A tyrosine in a loop of the target, a DUF1801 domain-containing protein, was the most distinctive residue of the site. Side chains from the second and third helices of a 64-residue minibinder gathered around it, while the second helix also crossed a nearby tryptophan on a target strand.

Target sequence: MGSGGHQTDLQAVARDRCAAISHCCENRRVTVDEFVQKKVPPQYRDLVSELRVLLRKNMPGIEELISYGVPMYRYDKPVAWITPSKSGVSLGFRDGTAIEDKHGLLKGKGKGARNVHMKKVEDIDKAALRDYIKQAVKLDRGRS

Starting binder sequence: LFEQLKKFIKKQAKIVDDADEFFKPIFLVEEILEKENFSEEQKKEMKEFMEKQADEVLKRLYLQ

All structures and outcomes described here were computed, and none was measured experimentally. Each variant was made from the incumbent, the best design up to that point.

## Variant 1: D18Y, E51K and L63Y

Judged against the starting design, D18Y, E51K and L63Y conferred diminished predicted binding. In the binder's third helix, Lys51 still lay against target Tyr68 but lacked the glutamate's hydrogen bond to its backbone. Neither new tyrosine made substantial contact, and binder Asp20 lost its hydrogen bond to target Asn115. Either missing bond may have contributed.

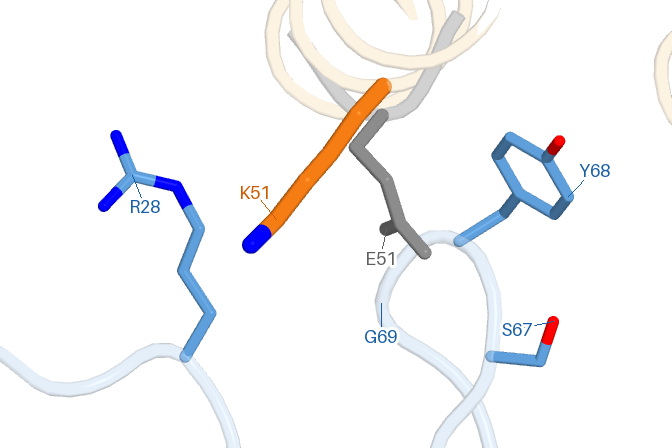
E51K near target Ser67, Tyr68 and Gly69, with the old side chain in gray, the new one in orange and target residues in blue. Here and below, any dashes link polar atoms that lie close in one sampled model; a bond that most other predictions lack is treated as absent in the text.

## Variant 2: E21T and L58D

Bearing E21T and L58D, the binder was predicted to bind far less strongly. Leu58, in the third helix, had covered target Gly69 and Val70, whereas aspartate made no lasting contact. Since binder Glu21 had only grazed target Lys109, placing a charge beside this nonpolar patch was the likelier cause.

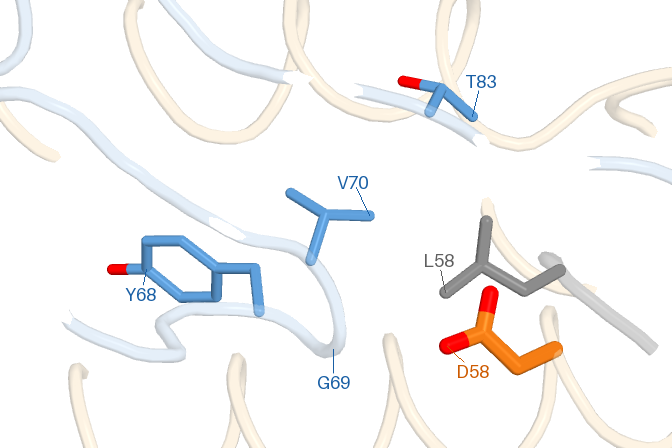
L58D beside target Tyr68, Gly69, Val70 and Thr83.

## Variant 3: F27W and K47D

With F27W and K47D, modelled binding worsened greatly. In the second helix, Trp27 retained the phenylalanine's contacts with target Met72, Pro78, Trp81 and Arg94 and also reached Tyr68, to which binder Asp47 formed a hydrogen bond. Binder Leu58, however, came away from target Val70. The larger ring may have disturbed the fit, but the contacts did not explain so large a decline.

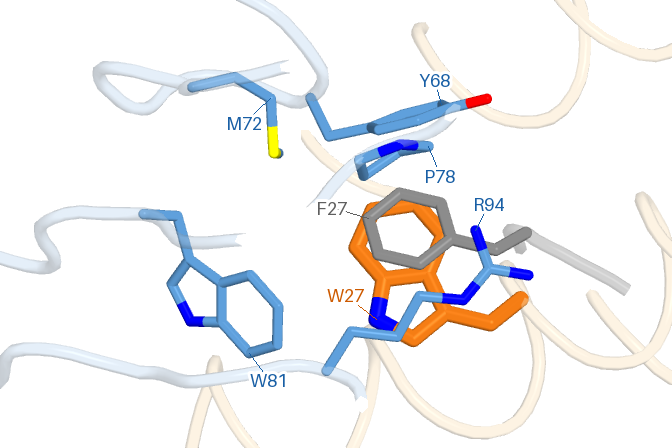
F27W among target Tyr68, Met72, Pro78, Trp81 and Arg94.

## Variant 4: F23Y and E34K

The F23Y and E34K variant's engagement with the target was expected to remain about steady, and the incumbent was kept. Binder Tyr23 preserved the ring's packing against target Tyr68, Val70 and Trp81 and added a hydrogen bond to the Tyr68 backbone. Reversing the charge at position 34 broke a salt bridge to target Lys77, but binder Glu31 took it over, possibly compensating.

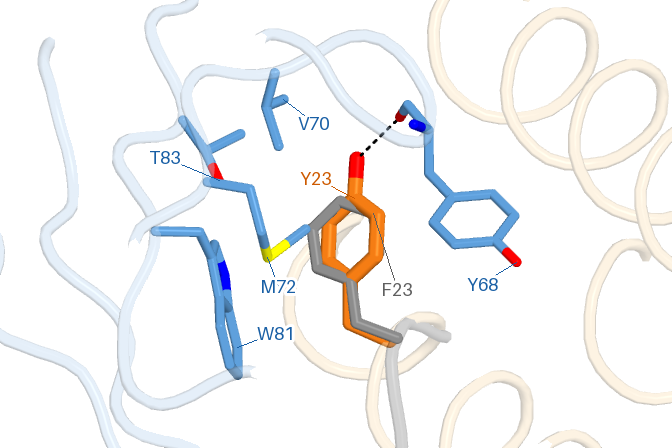
F23Y beside target Tyr68, Val70, Met72 and Trp81.

## Variant 5: K24V and E30Y

K24V and E30Y weakened predicted binding. Valine lost Lys24's hydrogen bond to the backbone of target Lys111 and only brushed Ala113. Further along the second helix, Tyr30 kept neither the hydrogen bond nor the packing that Glu30 had made with target Tyr68. The two losses could not be weighed separately.

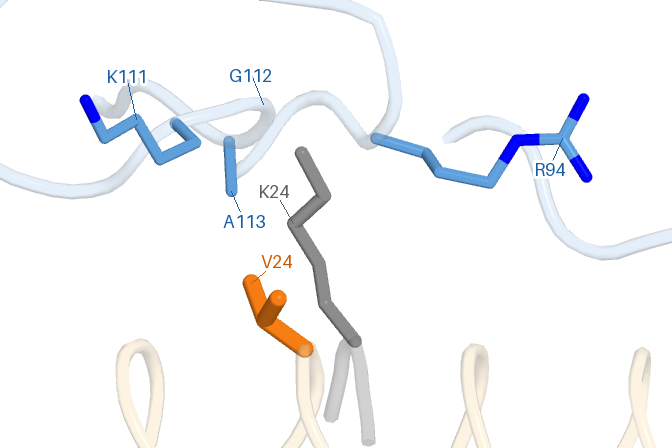
K24V near target Lys111, Gly112 and Ala113.

## Variant 6: E34G and E51D

Relative to the incumbent, E34G and E51D conferred lower computed affinity. Binder Asp51 maintained the glutamate's interactions with target Tyr68, whereas Gly34 gave up the salt bridge to target Lys77. That loss, together with glycine's tendency to destabilize helices, was a plausible cause.

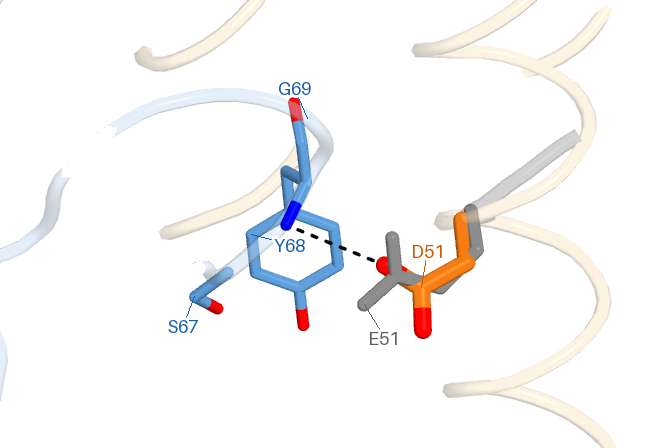
E51D beside target Ser67, Tyr68 and Gly69.

## Variant 7: K24Y and M50L

Carrying K24Y and M50L, the binder was predicted to bind more strongly and became the incumbent. Tyr24 exchanged the lysine's contacts with target Lys111 and Ala113 for packing against Gly112, where the absence of a side chain can let a ring approach the backbone. Binder Leu50 rested on target Tyr68 as methionine had. Either substitution could have supplied the gain.

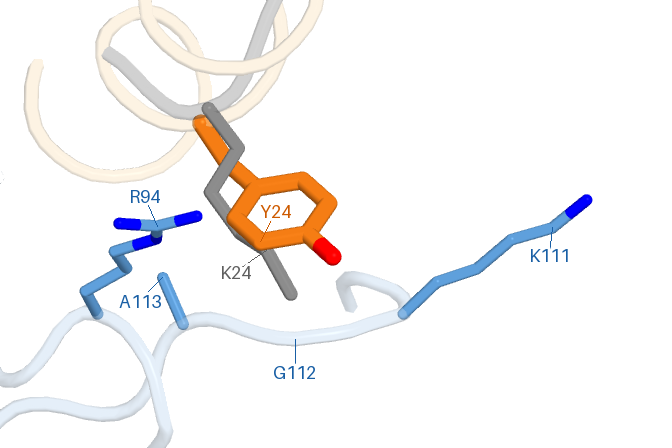
K24Y near target Arg94, Lys111, Gly112 and Ala113.

## Variant 8: A19N and Y24Q

After A19N and Y24Q, modelled binding worsened. Gln24 only skimmed target Gly112 and Ala113, and binder Asn19 made little contact with target Val70 and Thr83. Hydrogen bonds from binder Asp18 to target Asn115 and from binder Glu21 to the target Lys109 backbone also disappeared, suggesting a loosening beyond the missing ring.

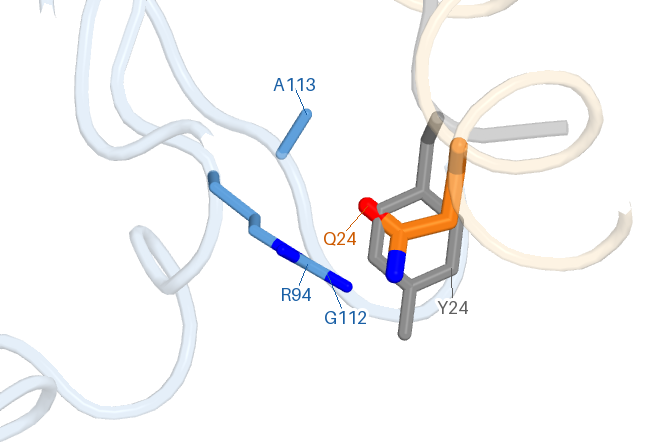
Y24Q beside target Arg94, Gly112 and Ala113.

## Variant 9: K14I and L63W

The K14I and L63W variant's predicted engagement stayed about the same, and neither substitution was retained at this step. Position 14, in the first helix, remained out of contact. Near the binder's C terminus, Trp63 settled against target Pro41, Pro84, Ser85 and Lys86, where leucine had made no stable contact. A broader interface thus brought no evident benefit in this pairing.

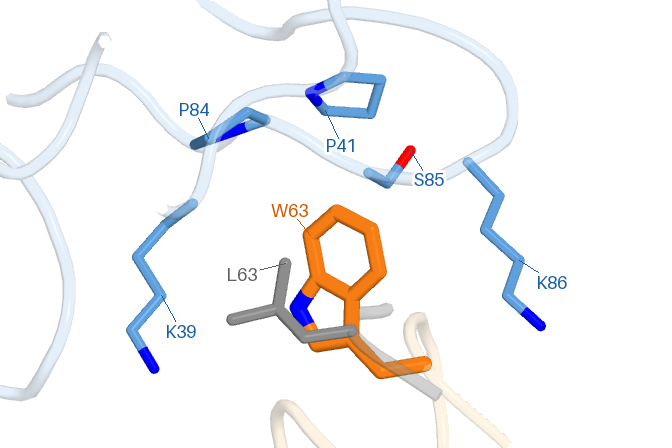
L63W among target Pro41, Pro84, Ser85 and Lys86.

## Variant 10: D20S and F27H

D20S and F27H weakened computed binding. Early in the second helix, Asp20 had formed hydrogen bonds with target Trp81, Thr83, Ser90 and Asn115; the shorter serine lost those to Thr83 and Ser90. Binder His27, smaller and more polar than phenylalanine, no longer packed against target Tyr68 or Arg94. Both substitutions probably contributed, although hydrogen bonds changed elsewhere too.

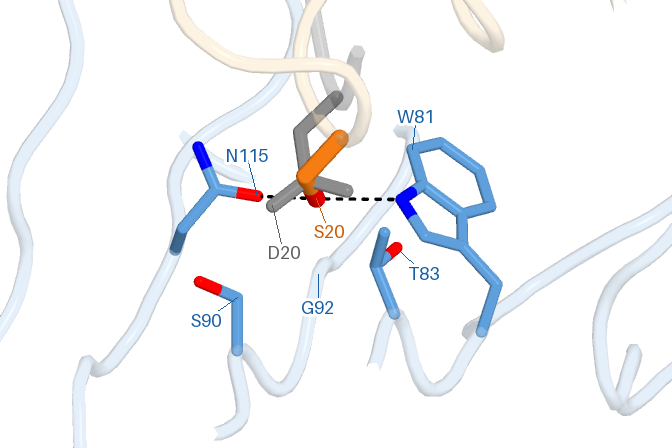
D20S among target Trp81, Thr83, Ser90 and Asn115.

## Variant 11: E31W and E51F

Judged against the incumbent, E31W and E51F conferred greatly diminished predicted binding. Trp31 forfeited a salt bridge to target Arg94 without finding another partner, and Phe51 lay against target Tyr68 but could not bond to its backbone. Aromatic bulk appeared a poor replacement for these polar interactions.

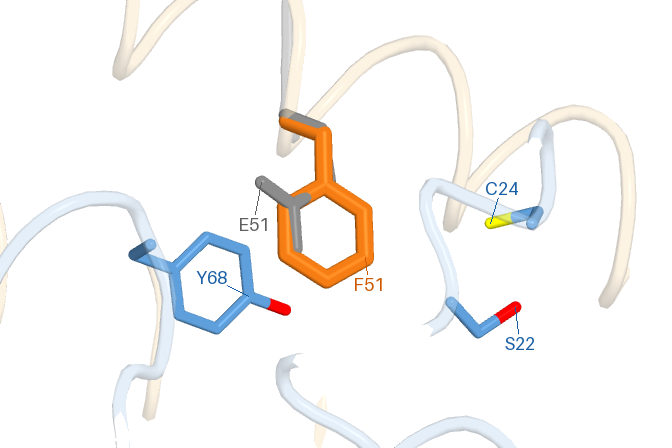
E51F near target Ser22, Cys24 and Tyr68, with the old binder superimposed on the new pose.

## Variant 12: Y24D, K47W and L63W

Bearing Y24D, K47W and L63W, the binder was predicted to bind more strongly, and all three were carried forward. Asp24 formed hydrogen bonds to the backbone of target Lys111, Gly112 and Ala113, consistent with a carboxylate accepting bonds from a loop's amide groups. Binder Trp63 again covered the patch around target Pro84, while Trp47 only grazed target Tyr68. Because L63W had brought no gain alongside K14I, Asp24 was the likeliest contributor, though it was not tested alone.

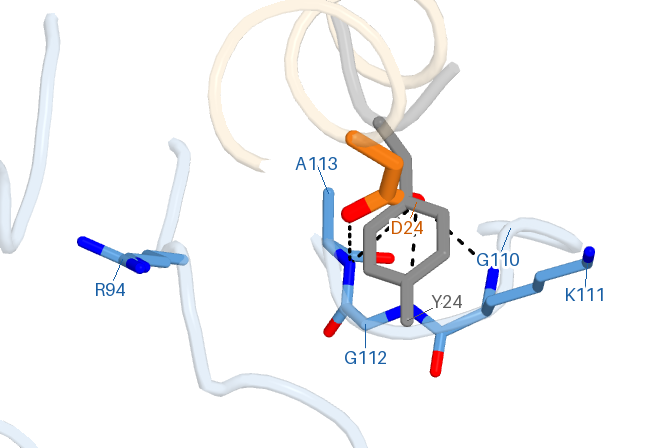
Y24D beside target Gly110, Lys111, Gly112 and Ala113.

## Variant 13: E30D, E31I and E40A

With E30D, E31I and E40A, modelled binding declined. Asp30, one methylene shorter than glutamate, lost its hold on target Tyr68, and Ile31 could not maintain the salt bridge to target Arg94. Binder position 40 lay outside the interface, so these losses offered the likelier explanation, along with reduced packing by binder Phe27 and Trp63.

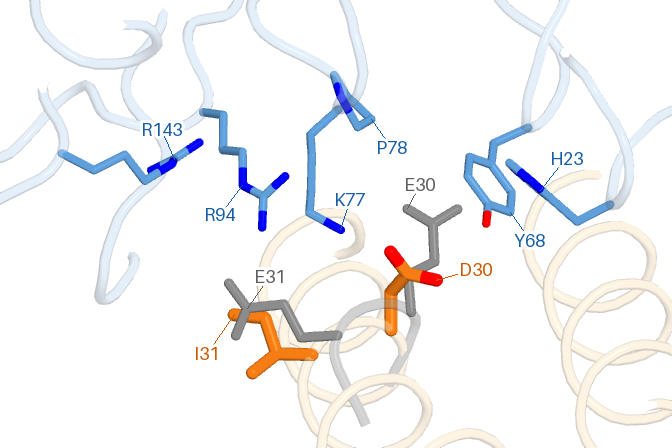
E30D and E31I near target Tyr68, Lys77, Pro78 and Arg94.

## Variant 14: D20N, F23Y and D24Y

The D20N, F23Y and D24Y variant's engagement was predicted to weaken. Neutral Asn20 lost the hydrogen bond to target Asn115, and Tyr24 surrendered the aspartate's bonds to the target loop. The binder also shifted, with Trp63 leaving target Pro41 and Pro84. Tyr23 again bonded to the target Tyr68 backbone, and its earlier tolerance pointed toward the lost aspartates as the cause.

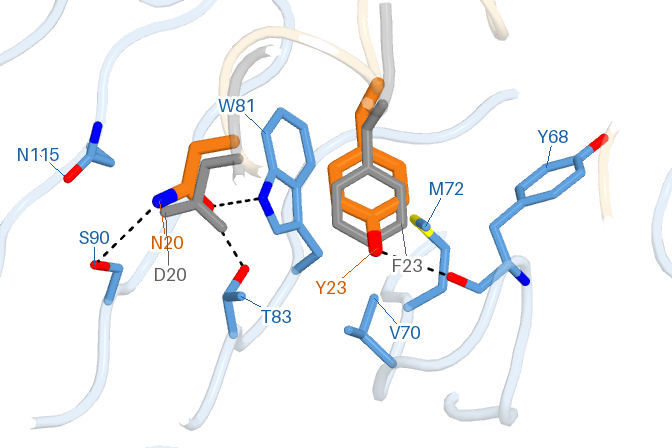
D20N and F23Y among target Tyr68, Trp81, Thr83, Ser90 and Asn115.

## Variant 15: E21R, E30D and E34P

E21R, E30D and E34P sharply weakened predicted binding. Arg21 brought a positive charge near target Lys109 and lost the bond to its backbone, Asp30 scarcely reached target Tyr68, and Pro34 removed the salt bridge to target Lys77. Proline may also have distorted the second helix, where Asp20 lost some of its contacts.

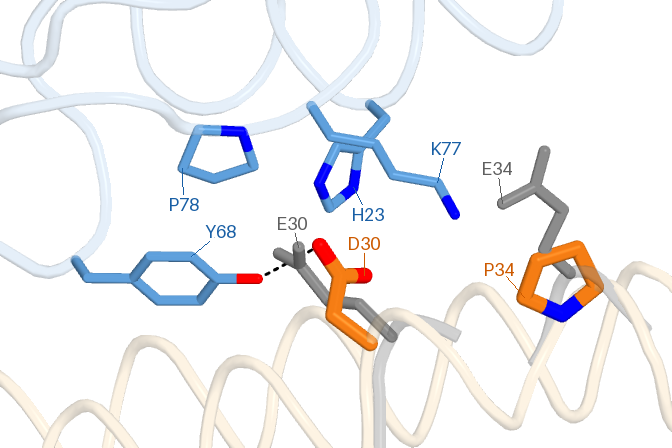
E30D and E34P near target Tyr68, Lys77 and Pro78.

## Variant 16: F27M, W47M and W63D

Compared with the incumbent, F27M, W47M and W63D conferred diminished computed binding. Met27 retained target Pro78 and Arg94 but lost Met72 and Trp81, while Asp63 left the proline-containing patch and only brushed target Lys86. Binder position 47 remained marginal, so the loss of aromatic packing at 27 and 63 was the probable cause.

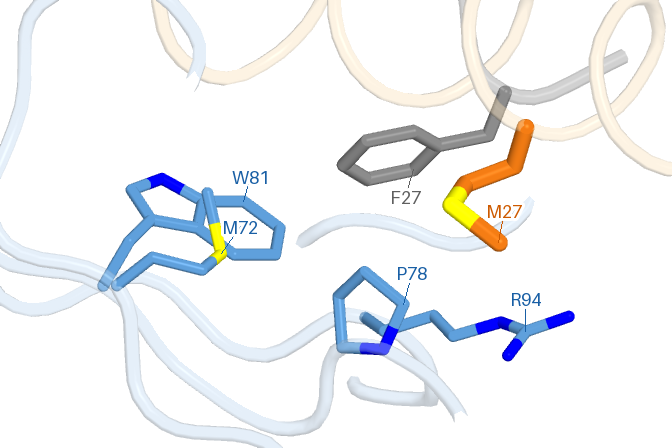
F27M among target Met72, Pro78, Trp81 and Arg94.

## The resulting design and the preferences of the site

Variant 12 was the best design overall. It differed from the start by K24D, K47W, M50L and L63W, and had far better predicted binding and a confidently modelled interface.

Final binder sequence: LFEQLKKFIKKQAKIVDDADEFFDPIFLVEEILEKENFSEEQKKEMWEFLEKQADEVLKRLYWQ

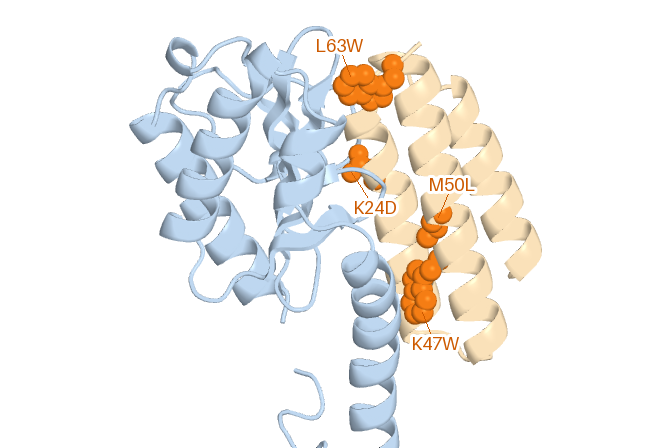
The final complex, with the target in pale blue, the binder in pale orange and side chains that differ from the start as orange spheres.

The predictions favored a nonpolar center, with binder Phe23, Ile26, Leu50 and Ala54 around target Tyr68, binder Phe27 against target Met72 and Trp81, and binder Leu58 over target Gly69 and Val70. Tyrosine appeared tolerable at 23. Binder Tyr62 and Trp63 extended the packing toward target Ser85, although no separate benefit was established for Trp63 or Trp47.

Around this center, the predictions favored acidic side chains of suitable length: aspartate at 20 for the polar groups of the target strands, aspartate at 24 for the backbone of the target's Lys111 to Ala113 loop, glutamates at 30 and 51 for target Tyr68, and glutamates at 21, 31 and 34 for target Lys109, Arg94 and Lys77, respectively. They disfavored variants that placed a charge at 58, replaced Phe27 or Asp20, shortened Glu30, removed the acid at 31 or 51, or put glycine or proline at 34. Because substitutions always came in groups, each of these preferences remained an inference.